# Designing an antibody against a Ner DNA-binding domain

A tryptophan in a loop is the most distinctive residue of this binding site, offering a broad aromatic ring among charged side chains, leucines and prolines. It belongs to a Ner winged helix-turn-helix DNA-binding domain-containing protein from Gammaproteobacteria, and the binder is an antibody Fv.

Target sequence: MSKTIKTHSSEPQDWHRQDVLAAVRKKGSNLAELGRQHGYTNSKTVYNVFNVNYPKMQKIIADYLGLAPEEIWPSRYPARIAA

Starting design: VH: QVQLQESGPGLVKPSETLSLTCTVSGGFLFLPRLSWGWIRQPPGKGLEWIGSISSSGNTYYNPSLKSRVTISVDTSKNQFSLKMNSMTAADTAVYYCARGQIYKYKGSDSDYHLHFAYWGQGTLVTVSS VL: QSALTQPPSVSGAPGQRVAISCTGSSANIGAGNAVHWYQQLPRTAPKLLIYGNSYRRSGVPDRFSGSQSGTSASLVITGLQPEDEADYFCQSYDRSLGRHVFGTGTKVTVL

Folding the sequences together gives this model.
């Protein structure tokens, strides 16, 4: 048996990447431009937020959207308590 | 940094309509998975959910209040509002607006899991002649 | 009868552990609906502590924990501090009533 955290009905899921991209566009930007404004000239570096835990980029995107990073990527900010 | 602020009258006469507005700053009503709610608390008592409106425009109301409650959104002003008809002394309470999240929990994506992470400071509404 | 019942009060000395139960039914917690917990300091708005039964909101001290079993849930505060003196409310959705319900509330007193 696995070391079970409370994962069933209580585990929130991350936003789909297309929802993140659409939200940034709907606010009037795009992810590459948002990255450039924060010193990230290589857009591949910025898009890596969808593949790996990237707290700095997560905060940049979340701040732009008026959200906390854990509201977009709850799986990456676990303050879970072993049951 | 999202902030919510209630505005509206602090005093309403019996049988009249309460009209409250929540102004949202630092955030946007159109973002997915968000829900915008009204919760009230009579002085010294517990919390009662009045209703909420999702970012897709769906409204959900407490069935005991549904017949006299309307929640609406004005995206151009980044505001959402509460109207409650036929006010009585029993409706005297602090009224809070709040921003909630609808999370998918193991395949469930209904607002059954709605929680409210951001609240306005609250506004006391007294119903008195 | 409230759909989510909590003890009216619990107390503990600084450093002690207190637990707050939230007793529901098959229509709410027992239906798999998540439980959320709020702290309310005097004359302030509620503050979300725990969501989704056991997820601690960012910025909430790790001495706060939540759990759910069957039709009930529990909020536990370890290492009780004077600033934890407040009212605490659970929340879940009740499918029979068709509404979100807050618990009856628990006053935590720090001795």

Nothing here is measured: the structures are predicted, and every effect on binding is a computational judgment of the modelled interface. Numbering runs sequentially along each chain and follows no antibody scheme. Binder residues are marked heavy-chain or light-chain, and each variant is compared with the parent, the best design so far.

At the start, CDR-H1 lies against that tryptophan, target W15, and reaches target K26, K27, L65 and L67. CDR-H3 meets target E71 and the loop around P12, while CDR-L2 touches target P12, A79 and I81.

## 1. Heavy-chain F30G

Q: What happens when this CDR-H1 phenylalanine becomes glycine?

A: The change is predicted to be tolerated, and the parent stays. The phenylalanine rests against target K26, whereas glycine hydrogen-bonds to that lysine through its own backbone. Heavy-chain F28 gains contact with target K26, and heavy-chain L31 and P32 with target A23, while heavy-chain K104 loses its packing against target Q13. These adjustments may offset one another.

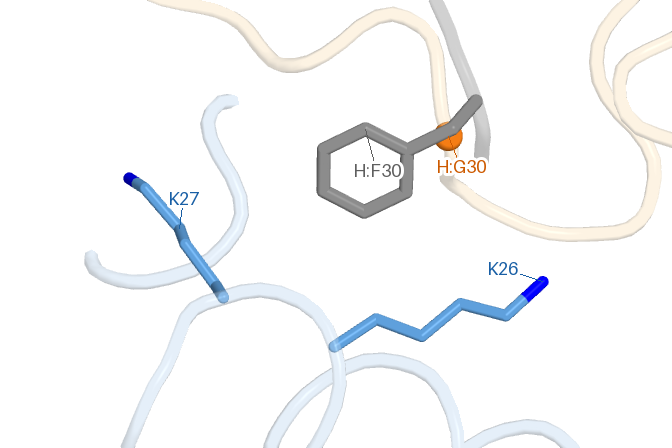
Heavy-chain F30G beside target K26 and K27, with the old side chain in gray, the new one in orange and target residues in blue. Throughout, dashed lines are the polar contacts of just the one model drawn; only those that persist from model to model count as bonds in the text.

## 2. Heavy-chain K104Y

Q: How does tyrosine compare with lysine at this CDR-H3 position?

A: The two perform about equally in silico, so the parent keeps lysine. Both lie against target Q13 and form a backbone-to-backbone hydrogen bond with it. Such a bond needs no particular side chain, which probably explains why trading a charge for a ring matters so little.

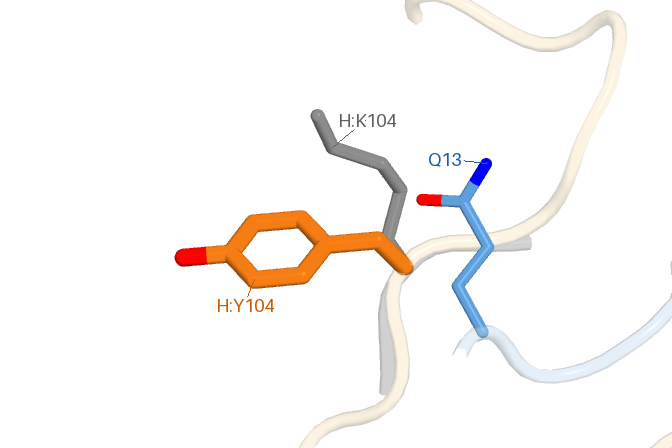
Heavy-chain K104Y beside target Q13.

## 3. Heavy-chain R33H

Q: What follows from replacing this CDR-H1 arginine with histidine?

A: The variant is predicted to bind better and becomes the parent. Arginine lies against target W15 and hydrogen-bonds to the backbone of target Q13 and D14. Histidine keeps the tryptophan contact but bonds to target D19 instead, and heavy-chain F30 gains contact with target K27. A compact polar ring seems well suited to a spot with both an aromatic neighbour and an acidic one.

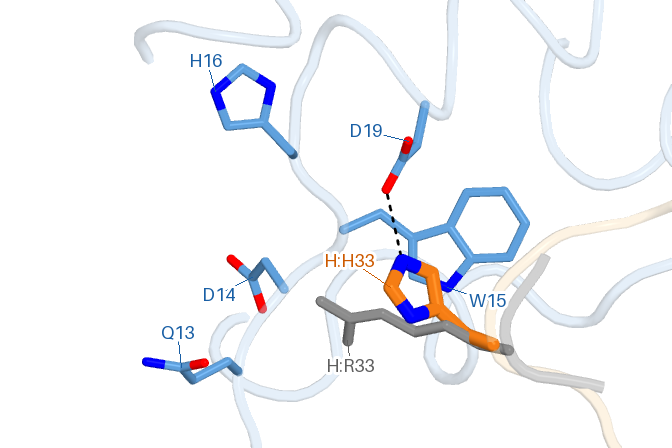
Heavy-chain R33H with target Q13, D14, W15, H16 and D19.

## 4. Heavy-chain Q101N

Q: Does it matter if this CDR-H3 amide side chain is one carbon shorter?

A: The modelled interface improves, and the change is carried forward. In the parent, glutamine hydrogen-bonds to the backbone of target E71, whereas asparagine bonds to that glutamate's side chain. Since both carry the same amide group, the benefit probably comes from where the shorter residue places it.

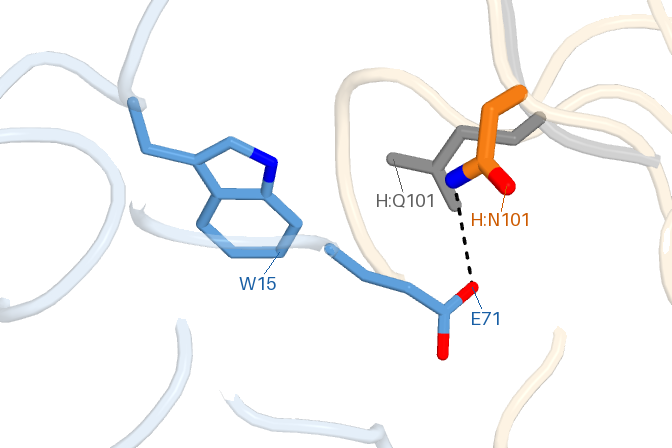
Heavy-chain Q101N with target W15 and E71.

## 5. Heavy-chain F30L

Q: How does leucine fare in place of this CDR-H1 phenylalanine?

A: It is predicted to be tolerated, leaving the parent unchanged. The ring lies against target K26 and K27, while leucine only grazes K26. Light-chain Y55 and R56 also lose contact with target A79 and R80, respectively. Together with the glycine variant, this suggests that hydrophobic bulk at heavy-chain position 30 contributes little.

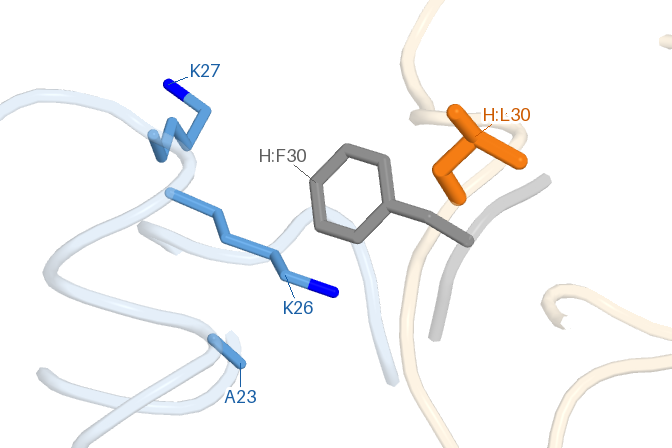
Heavy-chain F30L with target A23, K26 and K27.

## 6. Heavy-chain F30D

Q: What does aspartate do at the same position?

A: This variant outperforms the parent in silico and replaces it. Where phenylalanine offers only packing, aspartate forms salt bridges with target K26 and K27. It also stays against K26 and bonds to it through its own backbone, while heavy-chain L31 gains contact with target K27. Glycine makes a backbone bond too, without a net benefit, so the negative charge is the likelier source of the gain.

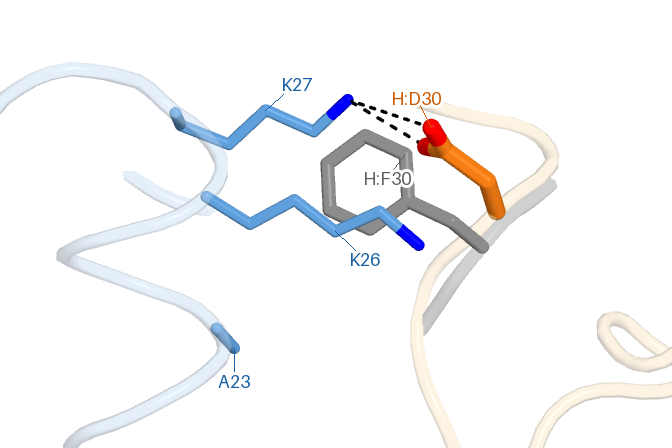
Heavy-chain F30D with target A23, K26 and K27.

## 7. Light-chain Y51M

Q: What is the effect of exchanging this framework tyrosine for methionine?

A: The variant is predicted to bind worse, so tyrosine stays. Its ring only brushes target P12, E70 and P74, but methionine makes no lasting contact and the binding pose shifts. Heavy-chain Y103 loses its bond to the backbone of target E71 and its contact with P74. Heavy-chain N101 loses packing against target E71, although heavy-chain Y105 gains contact with target S9. The framework ring may help hold CDR-H3 in place.

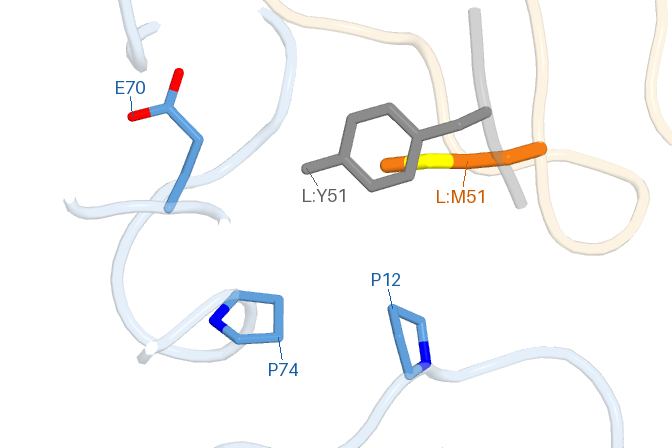
Light-chain Y51M with target P12, E70 and P74.

## 8. Heavy-chain L31S

Q: How does the interface respond when this CDR-H1 leucine becomes serine?

A: The modelled interface deteriorates sharply, and the change is dropped. Leucine nestles against target K27, L65 and L67, whereas serine hardly reaches K27 and L65. Heavy-chain D30 loses its packing and salt bridge with target K26, and heavy-chain N101 its packing with target E71. New contact between heavy-chain P32 and target A23 does not compensate. A small polar residue probably cannot cover the nonpolar patch formed by the leucines and the lysine's carbon chain.

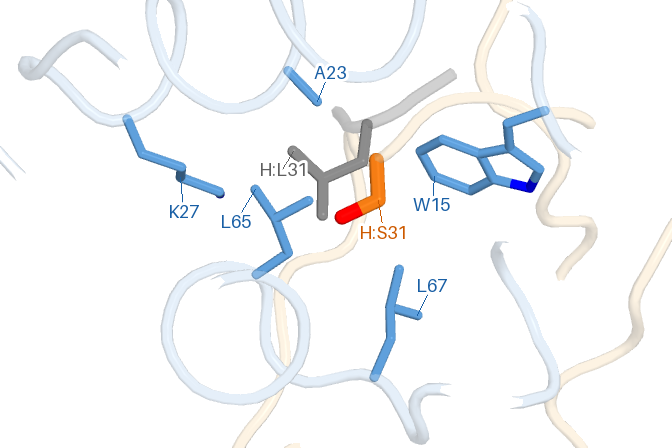
Heavy-chain L31S with target W15, A23, K27, L65 and L67.

## 9. Heavy-chain Y103R

Q: What comes of putting arginine in place of this CDR-H3 tyrosine?

A: The change is predicted to be advantageous and joins the parent. Like tyrosine, arginine touches target P12 and P74 and bonds to the backbone of E71. It gives up packing against E71 but adds a hydrogen bond to the backbone of target Q13, and the backbone of heavy-chain K106 now bonds to target S10. Long and rich in hydrogen-bond donors, arginine appears able to bridge separate stretches of target backbone.

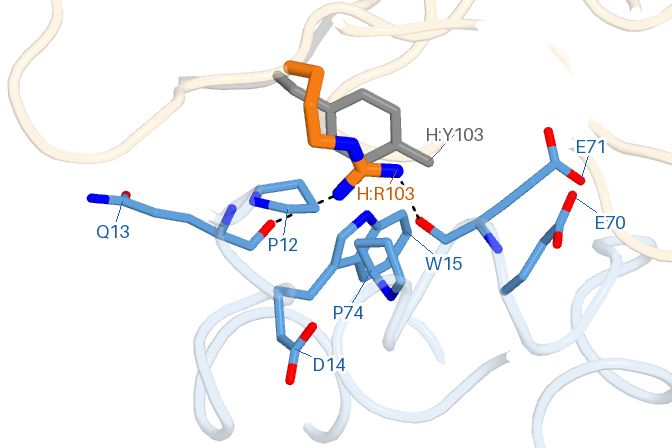
Heavy-chain Y103R among target residues including P12, Q13, E71 and P74.

## 10. Heavy-chain L31V

Q: How does valine, another hydrophobic residue, compare with this CDR-H1 leucine?

A: It underperforms in silico, and leucine remains. Valine keeps contact with target L67 and picks up W15, but gives up K27 and L65. Heavy-chain P32 gains contact with target A23, while heavy-chain D30 loses its backbone bond to target K26. Read alongside serine, this suggests that the patch needs leucine's reach as well as its nonpolar character.

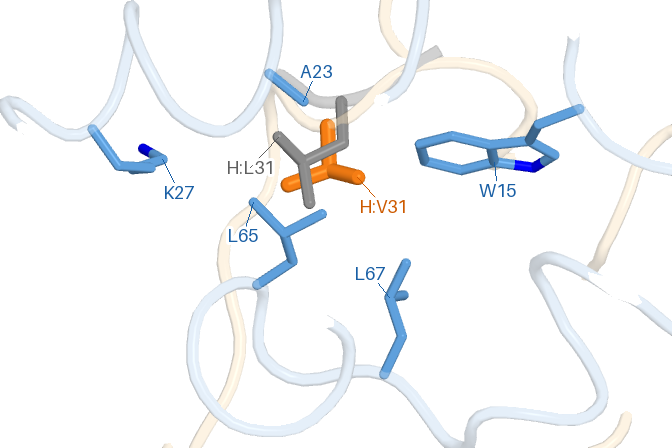
Heavy-chain L31V with target W15, A23, K27, L65 and L67.

## 11. Light-chain G32A

Q: What does adding a methyl group to this CDR-L1 glycine do?

A: Predicted binding is about the same, and the parent is retained. Glycine has only a glancing contact with target K6, and alanine has no consistent contact at all. The position seems too peripheral for so small a change to matter.

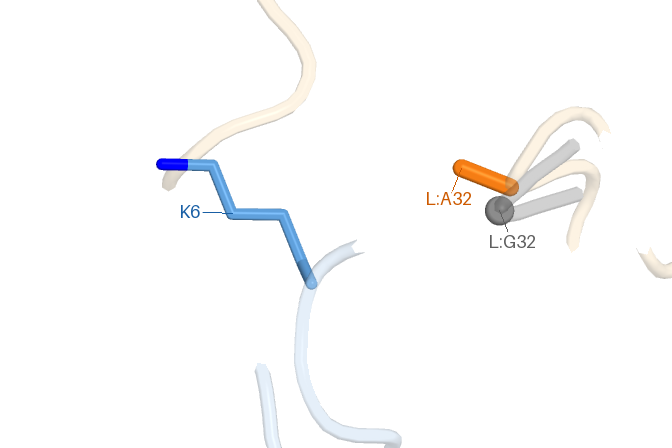
Light-chain G32A near target K6.

## 12. Heavy-chain G26T

Q: And what if a glycine in CDR-H1 becomes threonine?

A: The change is predicted to be damaging and is not kept. Both residues merely skim target G66, so the local contacts do not explain the result. Elsewhere, heavy-chain K106 loses its backbone bond to target S10. Glycine may allow a loop shape that branched threonine resists.

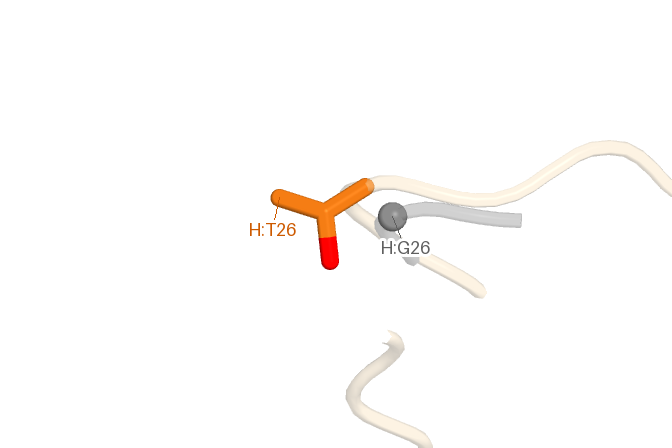
Heavy-chain G26T, with no target residue close enough to be drawn.

## 13. Light-chain Y55I

Q: How does isoleucine fare in place of this CDR-L2 tyrosine?

A: The variant is predicted to bind far worse, so the parent stands. Both side chains touch target P12 and A79, which leaves the size of the drop poorly explained. The visible losses are in CDR-H3: heavy-chain R103 no longer bonds to the backbone of target Q13, nor heavy-chain K106 to target S10. The flat ring may help position the target loop for those bonds.

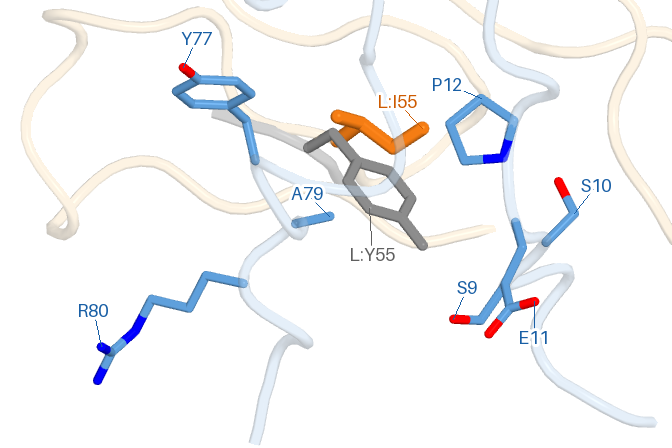
Light-chain Y55I among target residues including S10, P12, Y77 and A79.

## 14. Heavy-chain P32E

Q: What happens when glutamate replaces this CDR-H1 proline?

A: The modelled interface deteriorates, and proline is kept. Proline sits against target W15, whereas glutamate loses that contact and brings its negative charge close to target D19. The pose shifts, and heavy-chain D30 loses its salt bridge to target K26. Heavy-chain R103 trades its contact with target P12 and its bond to Q13 for packing against Q13 and bonds to the backbone of S9 and E11. Charge repulsion is a plausible cause, perhaps compounded by the loss of proline's rigidity.

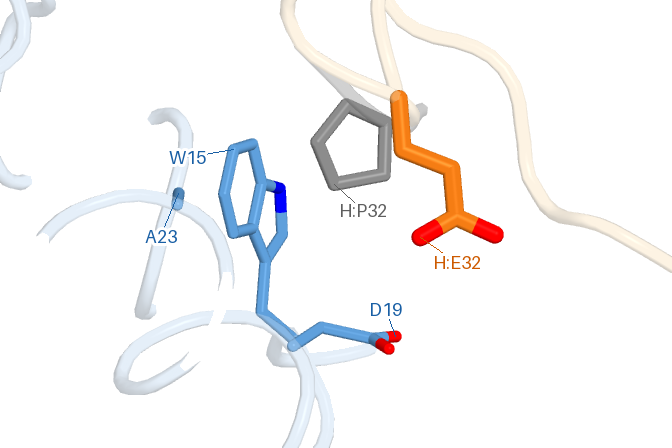
Heavy-chain P32E with target W15, D19 and A23.

## 15. Heavy-chain Y118N

Q: What is the effect of asparagine in place of the tyrosine at the base of CDR-H3?

A: The variant underperforms the parent in silico and is set aside. Tyrosine lightly touches target A68 and E71, and asparagine grazes only E71. Heavy-chain R103 loses its bond to the backbone of target Q13. Heavy-chain K106 moves its backbone bond from target S10 to S9 and gains contact with Q13, while light-chain N53 bonds to target H8. The tyrosine may support a loop arrangement worth more than these new contacts.

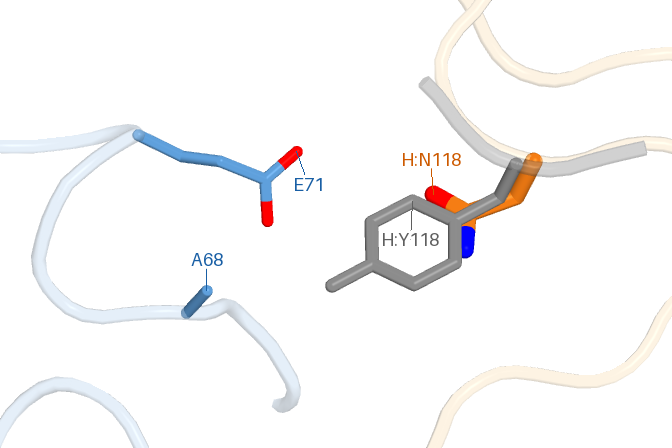
Heavy-chain Y118N with target A68 and E71.

## The resulting design

The best design carries heavy-chain F30D/R33H/Q101N/Y103R. It is predicted to bind far better than the starting design, and its interface is modelled with confidence.

Final sequence: VH: QVQLQESGPGLVKPSETLSLTCTVSGGFLDLPHLSWGWIRQPPGKGLEWIGSISSSGNTYYNPSLKSRVTISVDTSKNQFSLKMNSMTAADTAVYYCARGNIRKYKGSDSDYHLHFAYWGQGTLVTVSS VL: QSALTQPPSVSGAPGQRVAISCTGSSANIGAGNAVHWYQQLPRTAPKLLIYGNSYRRSGVPDRFSGSQSGTSASLVITGLQPEDEADYFCQSYDRSLGRHVFGTGTKVTVL

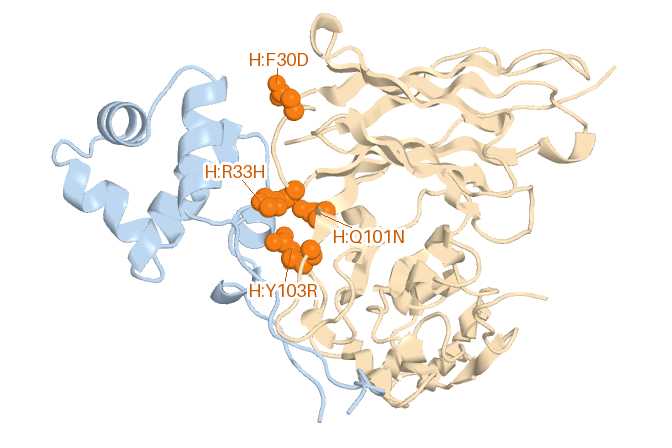
The whole final complex, with the target in pale blue, the binder in pale orange and the side chains that differ from the start as orange spheres.

## What this target wants from a binder

In CDR-H1, the predictions favor matching each side chain to its own patch. Acidic heavy-chain D30 faces target K26 and K27, and hydrophobic heavy-chain L31 reaches target K27, L65 and L67. The compact rings of heavy-chain P32 and H33 cover target W15, with the histidine also bonding to target D19.

In CDR-H3, they favor hydrogen-bond donors of suitable length. Short heavy-chain N101 joins heavy-chain R99 at target E71, while long heavy-chain R103 links the backbones of target Q13 and E71. Heavy-chain position 104 bonds through its backbone and accepts lysine or tyrosine.

The predictions argue against shortening heavy-chain L31 or putting an acid at heavy-chain position 32, near target D19. They also favor keeping light-chain Y55 in particular, along with light-chain Y51 and heavy-chain G26 and Y118, which appear to matter more than their direct contacts suggest.